A binding site that mixes exposed leucines with glutamates and arginines makes conflicting demands on an antibody. The leucines invite nonpolar cover, while the charged groups beside them must either stay in water or find a polar partner. Such a site, made of helices and adjoining loops, lies on a helix-turn-helix domain-containing protein from Aurantimonadaceae, and the binder here is an antibody Fv. All structures and effects described below are predictions from a model, and none has been checked by experiment.

Target sequence: MTEAEAVSLKEAARRVRLSVDTIRRLNAKHGIGRQMGPRSPIEVSMPAVVMLRHGDLEALELLRLGRRQEPAVRRYLELAGSVQG

Starting Fv: VH: EVQLQESGPSLVKPSQTLSLTCSVTGDSITKILRSWIRKFPGNKLEYMGYINSRGSADYHPSLKSRISITRDTSKNQYYLQLNSVTTEDTATYYCARGLGDYWGQGTSVTVSS VL: DIVLTQSPATLSVTPGDSVSLSCRASQSVSNNLHWYQQKSHESPRLLIKYATNRESGIPSRFSGSGSGTDFTLSINSVETEDFGMYFCQQISNFPITFGGGTKLEIK

The two are predicted to dock like this:
């Protein structure tokens, strides 16, 4: 997860039009977030959130493995950039 | 119910090709990537590689010159071929869903003269 | 390759004891660490995903903690069915690697 891809739970929820609780549950189930320190706020990968919204679990695993040049992964990197509003 | 079952020979001679099949029921092999993992004597696990939903494979760098992972979507099966085996390839071989969410039963393969 | 070092290699306990198993990564893996159990003559079973997330059907006596390089699997009040091997796995970098395992055995 690059710094440009990391967003707050609230911002991810806003961009994909889901509740913050839904984003929290996605993170709990799929581990799409990070916490920079024990008391820091949770950030999530915006591409991972978009992948999960589309139900693309394989793209998520490829992203996790660093296979960012795969066409399926690049597609979501672009989609996550375009939903920044 | 999802089931993964490995099959193939239990004994292979050095320099031959090890060929294993993973038969999958209750789930399509084209929905998520599928893995091969092996466990050596002494409980050491090695991730060998995967085939993704589109049929493309990627492999552990140390095996890349002699491994092939393929599939037959009409049979819902995927395959491991490991060329030029040595006694160091003696292990229990597992197929797995995803990167390890669910593992097959495992099949013991001995490489010996 | 990312090396995962598990300690101790063997942990001998009596049912009812609480234990902690360590997994240390040679570089940060963030939360990309899974824990598996493998009992004798069985396949590995996923226990904990992403350092802390217990898989469905796993008893609540299992919990995971840590991030970055230091991870712990805790078992509160070990039961007789818990004896066996425990492995950590990192999925942060290819190639995917496993720790050497901790054997949990009856004292």

Residues are numbered sequentially along each chain, not by an antibody numbering scheme. Binder residues carry the label VH or VL, and unlabelled residues belong to the target.

In the starting complex, VH Leu33 and VH Tyr50 rest on Leu62, while VH Leu99 and VL Ile96 cover Leu65. Around them, VH Ser53 hydrogen-bonds to Glu58, VH Asp58 pairs with Arg67, and VL Asn32 and VL Tyr50 hydrogen-bond to Arg64. Each mutant is made from, and compared with, the best design so far, called the current lead.

With VL Ile96Val, in CDR-L3, predicted affinity is higher. Isoleucine lies against Leu65, whereas valine, one methylene shorter, only grazes it. Elsewhere, VL Asn31 gains a hydrogen bond to the backbone of Gly31. Less packing does not itself explain an improvement, but the smaller side chain may let the light chain settle more favorably. This mutant becomes the current lead.

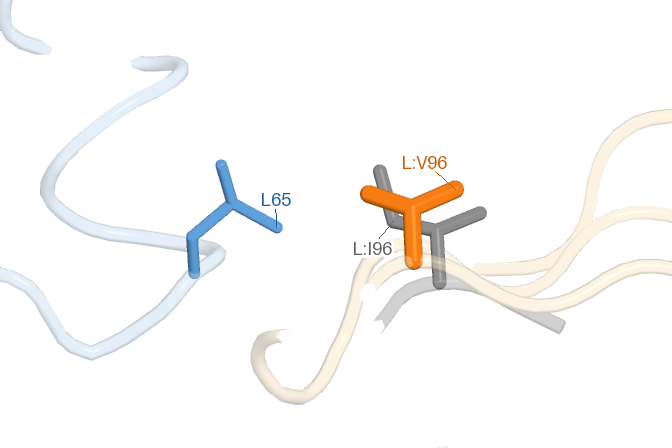
VL Ile96Val beside Leu65, with the old side chain in gray, the new one in orange and the target's residues in blue. In every panel, a dashed line is a polar contact in that particular model; the discussion ignores those that don't recur across predictions.

The mutant VH Leu99Tyr is expected to be a much weaker binder. Leucine at this CDR-H3 position packs against Glu61 and Leu65, but with tyrosine the model cannot place the Fv reliably, so there are no new contacts to interpret. The larger, more rigid side chain may not be accommodated among its present neighbors. The lead keeps leucine.

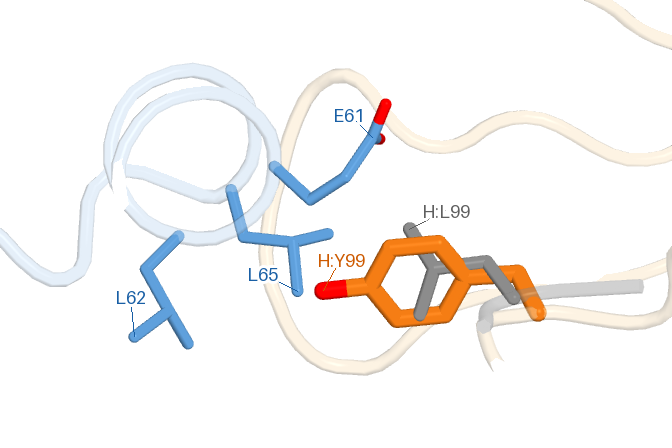
VH Leu99Tyr with Glu61, Leu62 and Leu65.

Computed binding goes down for VH Ile32Leu/Ser53Ala with VL Tyr50Glu. VH Leu32, in CDR-H1, adds contact with Leu57 to the existing one with Glu58. VH Ala53, in CDR-H2, keeps the backbone hydrogen bond to Glu58 but has no hydroxyl to make the second. In CDR-L2, VL Glu50 still lies against His30, Gly31 and Arg64, and a salt bridge to Arg64 replaces the tyrosine's hydrogen bond. The loss cannot be assigned to any one edit, and all three are dropped.

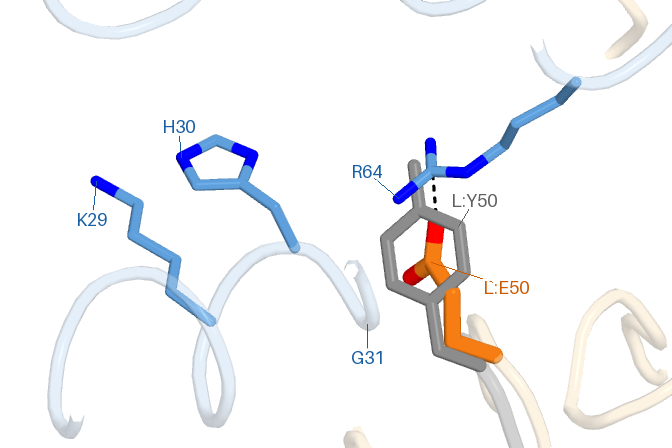
VL Tyr50Glu with Lys29, His30, Gly31 and Arg64.

VH Leu33Arg/Gly98Tyr with VL Ser92Asn is predicted to be very harmful, and it yields no dependable complex. In the lead, VH Leu33 packs on Glu58 and Leu62 and bonds to Glu58 through its backbone. VH Gly98 just reaches Glu61, and VL Ser92 brushes Arg64 and Leu65. All three replacements are larger, and one brings a charge next to Leu62, so crowding and the cost of burying that charge are both plausible causes. The lead stands.

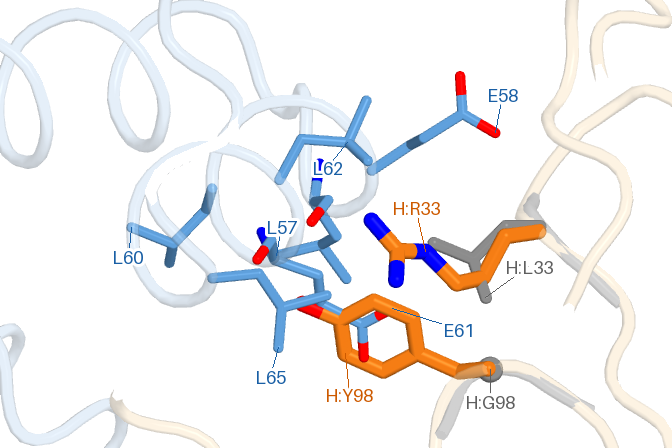
VH Leu33Arg/Gly98Tyr, laid onto the earlier design's pose, with Leu57, Glu58, Leu60, Glu61, Leu62 and Leu65.

With VL Tyr50Glu alone, predicted affinity is far lower. The salt bridge to Arg64 forms, but the ring's packing against His30, Gly31 and Arg64 disappears. Although VL Val96 now packs on Leu65, VL Asn31 and VL Asn53 lose their hydrogen bonds to the backbones of Gly31 and Ala28. An exposed ion pair competes with water and is apparently a poor exchange for a broad aromatic surface. The edit does more damage here than in the earlier triple mutant, where the glutamate retained the packing, and it is discarded.

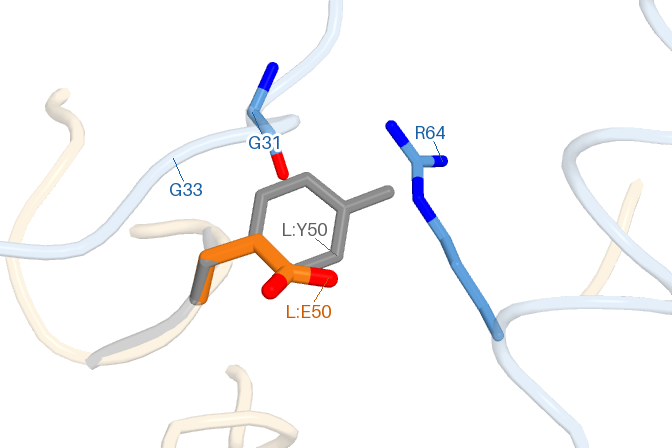
VL Tyr50Glu with Gly31, Gly33 and Arg64, the old binder being laid onto the new pose.

VH Gly98Val leaves computed binding about where it was. Valine packs against Glu61, which glycine scarcely reaches. VH Ile32 also gains contact with Leu57, and VL Tyr50 gains a hydrogen bond to Glu61. There is evidently room for a small branched side chain, although the added contacts bring no clear benefit. The edit is not adopted.

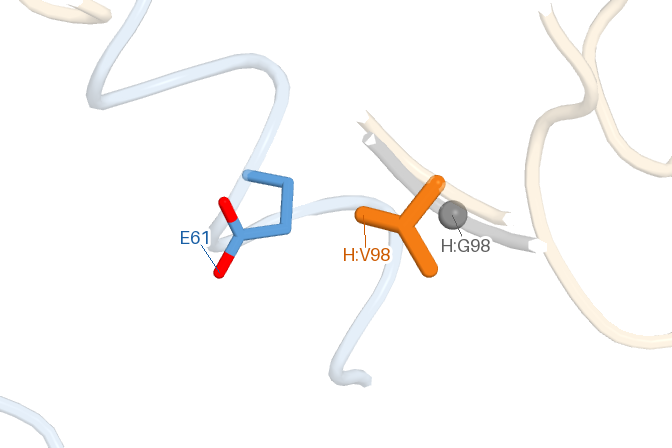
VH Gly98Val beside Glu61.

The combination of VH Ser53Asn/Asp58Glu and VL Phe94Ile is predicted to bind far more weakly. In the lead, VH Ser53 makes two hydrogen bonds to Glu58, and VH Asp58 forms the salt bridge to Arg67. VL Phe94, in CDR-L3, lies against that same arginine and makes a backbone-to-backbone hydrogen bond with Leu65. No trustworthy pose emerges for the mutant. Each edit looks conservative, but together they alter the reach or shape of the partners of both Glu58 and Arg67, which may be too much at once. None is kept.

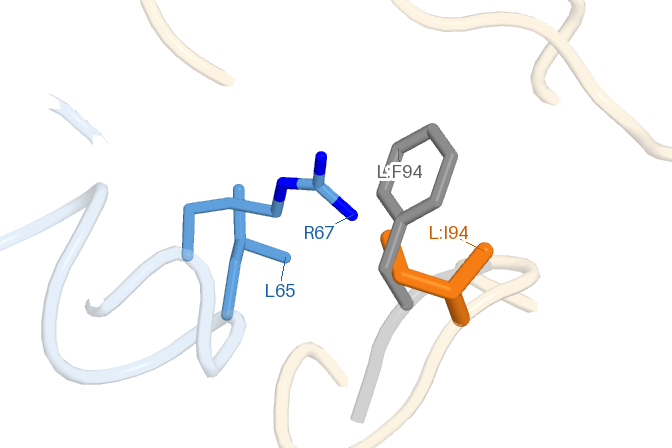
VL Phe94Ile with Leu65 and Arg67.

For VH Tyr50Asp, in CDR-H2, computed binding falls steeply. The tyrosine covers Leu62, and with aspartate in its place the model finds no convincing arrangement. A short carboxylate cannot replace a ring's nonpolar surface, and it is costly to strip of water next to a leucine. Since this is a single edit, it points directly to the importance of the position. Tyrosine stays.

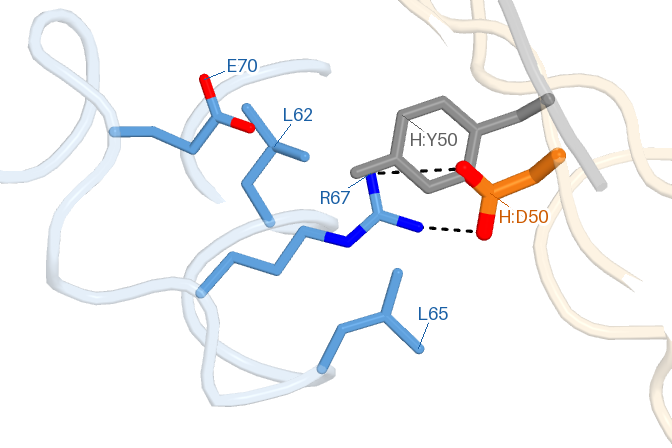
VH Tyr50Asp with Leu62, Leu65, Arg67 and Glu70.

VH Gly98Val/Leu99Tyr with VL Ser92Gly is expected to be a much stronger binder. VH Val98 packs against Glu61. VH Tyr99 covers Glu61 and Leu65, as leucine does, and adds a hydrogen bond to the Glu61 backbone. VL Gly92 only skims Arg64, Leu65 and Gly66. Elsewhere, VH Ile32 reaches Leu57, VL Tyr50 bonds to Glu61, and VL Phe94 packs on Leu65.

On the same lead, VH Leu99Tyr alone is predicted to be very harmful and VH Gly98Val alone neutral, so the effects depend on one another. Removing the VL Ser92 side chain may give the tyrosine room, or valine may reshape CDR-H3 to present it better, but no mutant separates these possibilities. All three edits pass into the current lead.

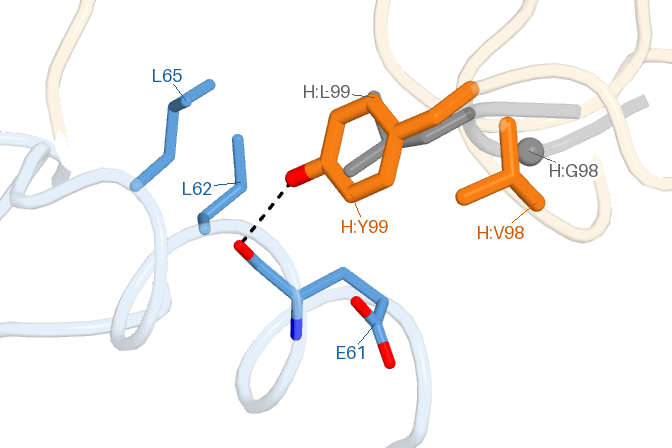
VH Gly98Val/Leu99Tyr with Glu61, Leu62 and Leu65.

Predicted affinity is much lower for VH Asn52Tyr/Ser53Ala/Asp58Ser, all in CDR-H2, and the mutant cannot be positioned with confidence. In the lead, VH Asn52 hydrogen-bonds to Glu70, VH Ser53 bonds to Glu58, and VH Asp58 pairs with Arg67 while sitting close to the like charge of Glu70. Serine would relieve that repulsion, but at the price of the salt bridge. The loss of the VH Ser53 hydroxyl and the bulk of the new tyrosine may also contribute. The lead is unchanged.

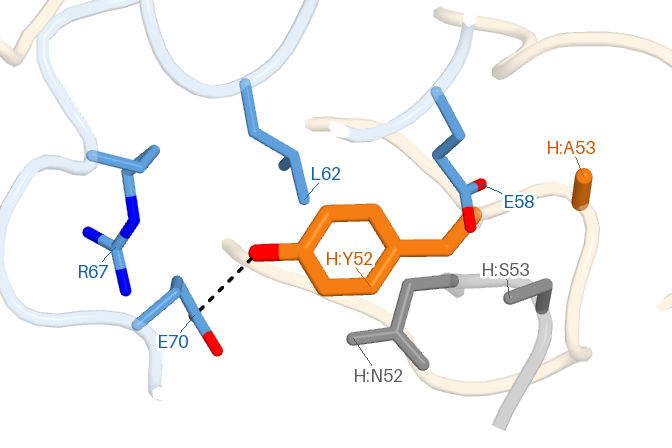
VH Asn52Tyr/Ser53Ala with Glu58, Leu62, Arg67 and Glu70.

VH Ile32Pro/Tyr50Arg/Val98Asn is predicted to bind much more weakly, with no reliable complex to inspect. Before the edits, VH Ile32 packs on Leu57 and Glu58, VH Tyr50 covers Leu62 and bonds to Glu70, and VH Val98 lies against Glu61. Proline restricts the backbone, and the other two edits exchange nonpolar surface for charged or polar groups. Any of these could be responsible, and the set is rejected.

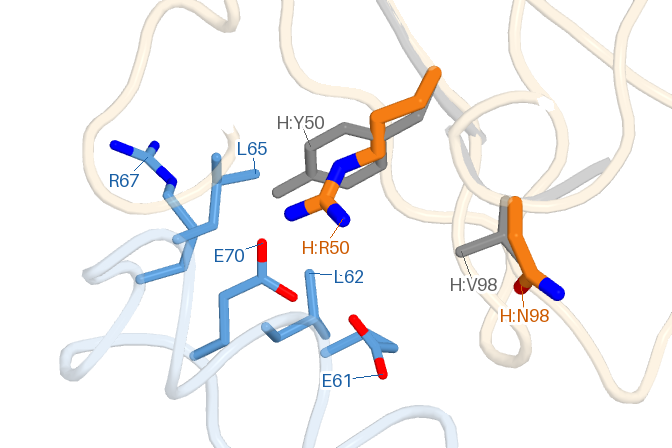
VH Tyr50Arg/Val98Asn, laid onto the earlier design's pose, with Glu61, Leu62, Leu65, Arg67 and Glu70.

VH Ile32Tyr is predicted to be harmful. Isoleucine sits snugly against Leu57 and Glu58, while the larger tyrosine makes only glancing contact with them. The backbone hydrogen bond from VH Leu33 to Glu58 is lost, as is the packing of VL Phe94 and VL Val96 on Leu65. The ring seems to fit poorly enough to shift the Fv, with effects that reach the other chain. Isoleucine is retained.

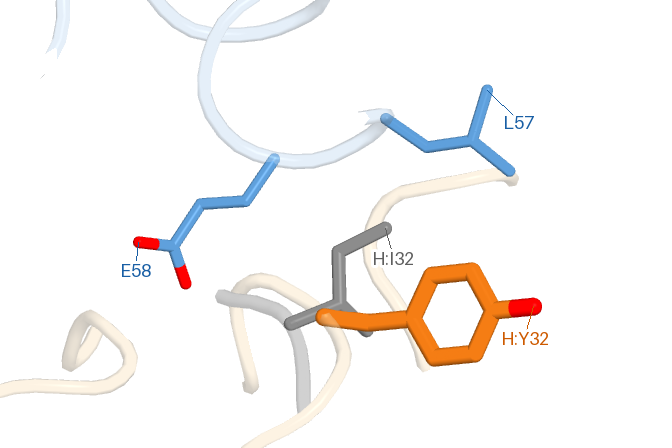
VH Ile32Tyr with Leu57 and Glu58.

With VH Asn52Ile, computed binding goes up. Asparagine offers a hydrogen bond to Glu70, whereas isoleucine packs against Glu58, Leu62 and Glu70. VH Tyr50 also gives up its bond to Glu70, but VH Arg54 now forms a salt bridge with that residue. A glutamate has a nonpolar stem as well as a charged tip, and the new arrangement probably serves both while extending the cover over Leu62. This mutant becomes the current lead.

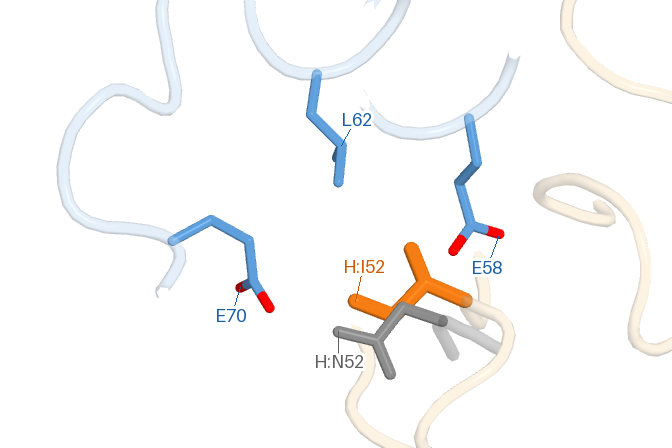
VH Asn52Ile with Glu58, Leu62 and Glu70.

VH Arg54Tyr with VL Ser30Gly/Asn31Tyr is expected to be a weaker binder. The arginine's salt bridge to Glu70 and its packing on Pro71 give way to a tyrosine contact with Ala72. In CDR-L1, VL Gly30 loses the serine's slight contact with Arg34, while VL Tyr31 packs on Arg34 where asparagine only brushes Gly31 and Gly33. The missing ion pair is a reasonable suspect, though it is not tested separately. These edits are set aside.

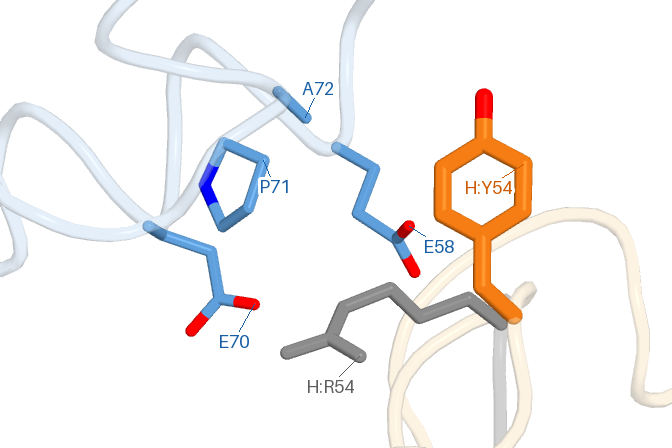
VH Arg54Tyr with Glu58, Glu70, Pro71 and Ala72.

For VH Ser53Asn/Ser56Leu with VL Tyr50Phe, predicted affinity is lower. VH Asn53 keeps only the backbone bond to Glu58, and VL Phe50 preserves the ring's packing but cannot hydrogen-bond to Arg64. There are gains: VH Leu56 packs on Leu62 and Glu70, where serine hardly reaches Glu70, and VH Arg54 adds salt bridges to Asp56 and Glu58 and contact with Ala72. However, VH Ile32 and VH Leu33 lose their hold on Glu58, and VH Ile52 no longer packs on Glu70. The new contacts apparently do not repay the disturbance of established ones, and the lead stays as it is.

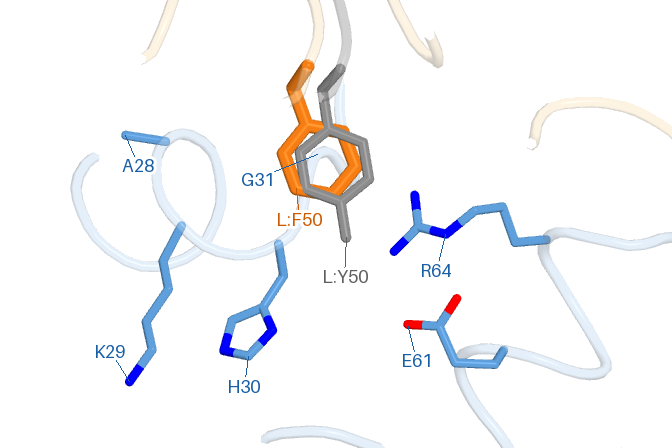
VL Tyr50Phe with Ala28, Lys29, His30, Gly31, Glu61 and Arg64.

VH Leu33Phe is predicted to be harmless, though no improvement. The backbone hydrogen bond to Glu58 survives, and the ring adds packing against Glu61, Leu62 and Leu65. Meanwhile VL Phe94 loses its packing on Leu65, so gain and loss may cancel. The lead keeps leucine.

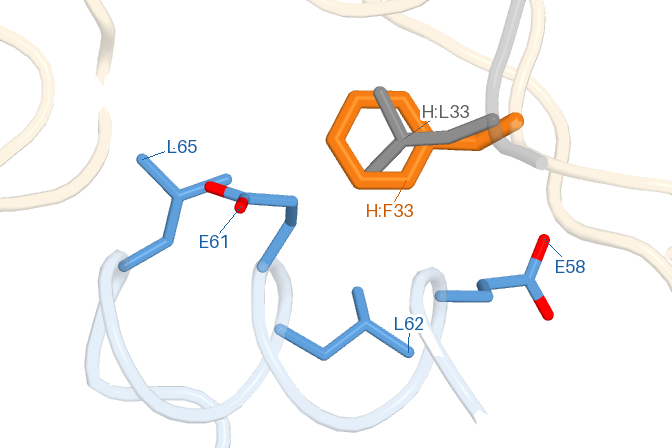
VH Leu33Phe with Glu58, Glu61, Leu62 and Leu65.

With VL Asn53Ser, in CDR-L2, predicted affinity is essentially unchanged. Asparagine hydrogen-bonds to the backbone of Ala28, which the shorter serine only just reaches, and VL Phe94 again loses its packing on Leu65. A hydrogen bond at the rim is readily replaced by water, which may be why this one counts for little. The edit is not carried forward.

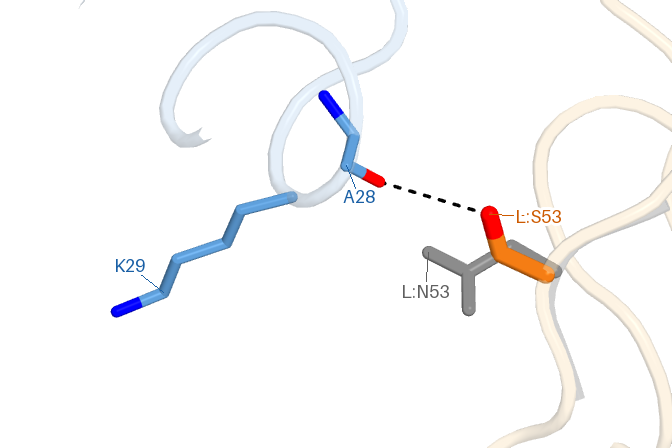
VL Asn53Ser with Ala28 and Lys29.

The mutant VL Ile91Asn, in CDR-L3, is predicted to bind far more weakly. Isoleucine packs against Arg64, whereas asparagine makes only faint contact with Glu61, Arg64 and Leu65. VH Ile52 also loses its packing on Glu70. The likely explanation is that the arginine's long side chain needs nonpolar support, and that an amide here loses water without finding a partner. Isoleucine remains.

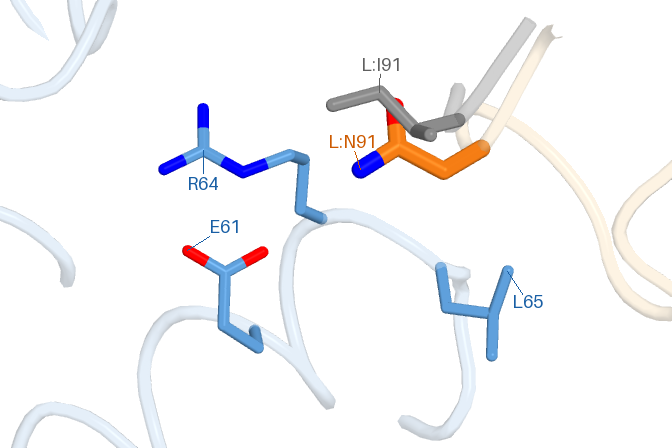
VL Ile91Asn with Glu61, Arg64 and Leu65.

The best design overall carries VH Asn52Ile/Gly98Val/Leu99Tyr and VL Ser92Gly/Ile96Val. It is predicted to bind much more tightly than the starting Fv, and its interface is modelled with confidence.

Final Fv: VH: EVQLQESGPSLVKPSQTLSLTCSVTGDSITKILRSWIRKFPGNKLEYMGYIISRGSADYHPSLKSRISITRDTSKNQYYLQLNSVTTEDTATYYCARVYGDYWGQGTSVTVSS VL: DIVLTQSPATLSVTPGDSVSLSCRASQSVSNNLHWYQQKSHESPRLLIKYATNRESGIPSRFSGSGSGTDFTLSINSVETEDFGMYFCQQIGNFPVTFGGGTKLEIK

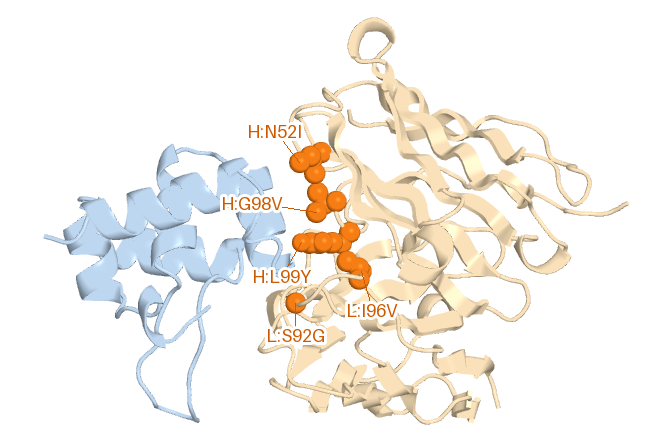
The whole final complex, with the target in pale blue, the binder in pale orange and the side chains that differ from the start as orange spheres.

Against this target, the predictions favor nonpolar and aromatic cover over Leu62, Leu65 and the stems of the neighboring charged residues. VH Tyr50 and VH Ile52 provide it at Leu62, VH Ile32 at Leu57 and Glu58, and VL Ile91 at Arg64. VL Tyr50 spreads its ring over His30, Gly31 and Arg64. VH Tyr99 suits Glu61 and Leu65 in the company of VH Val98 and VL Gly92, though not as a lone edit, and the smaller valine is preferred to isoleucine at VL position 96.

The favored designs also keep polar partners for the charged tips: VH Ser53 for Glu58, VH Arg54 for Glu70, VH Asp58 for Arg67, and VL Asn32 and VL Tyr50 for Arg64. VL Phe94 lies against Arg67 and bonds to the backbone of Leu65. The evidence for these is less direct, since they are either unedited or, apart from VL Tyr50, changed only in combinations. VH position 33 tolerates phenylalanine, and VL position 53 tolerates serine. The predictions argue against an acidic residue in place of either Tyr50, an amide at VL position 91 and a tyrosine at VH position 32. More generally, they disfavor giving up well-fitted nonpolar packing merely because the target offers a charge nearby.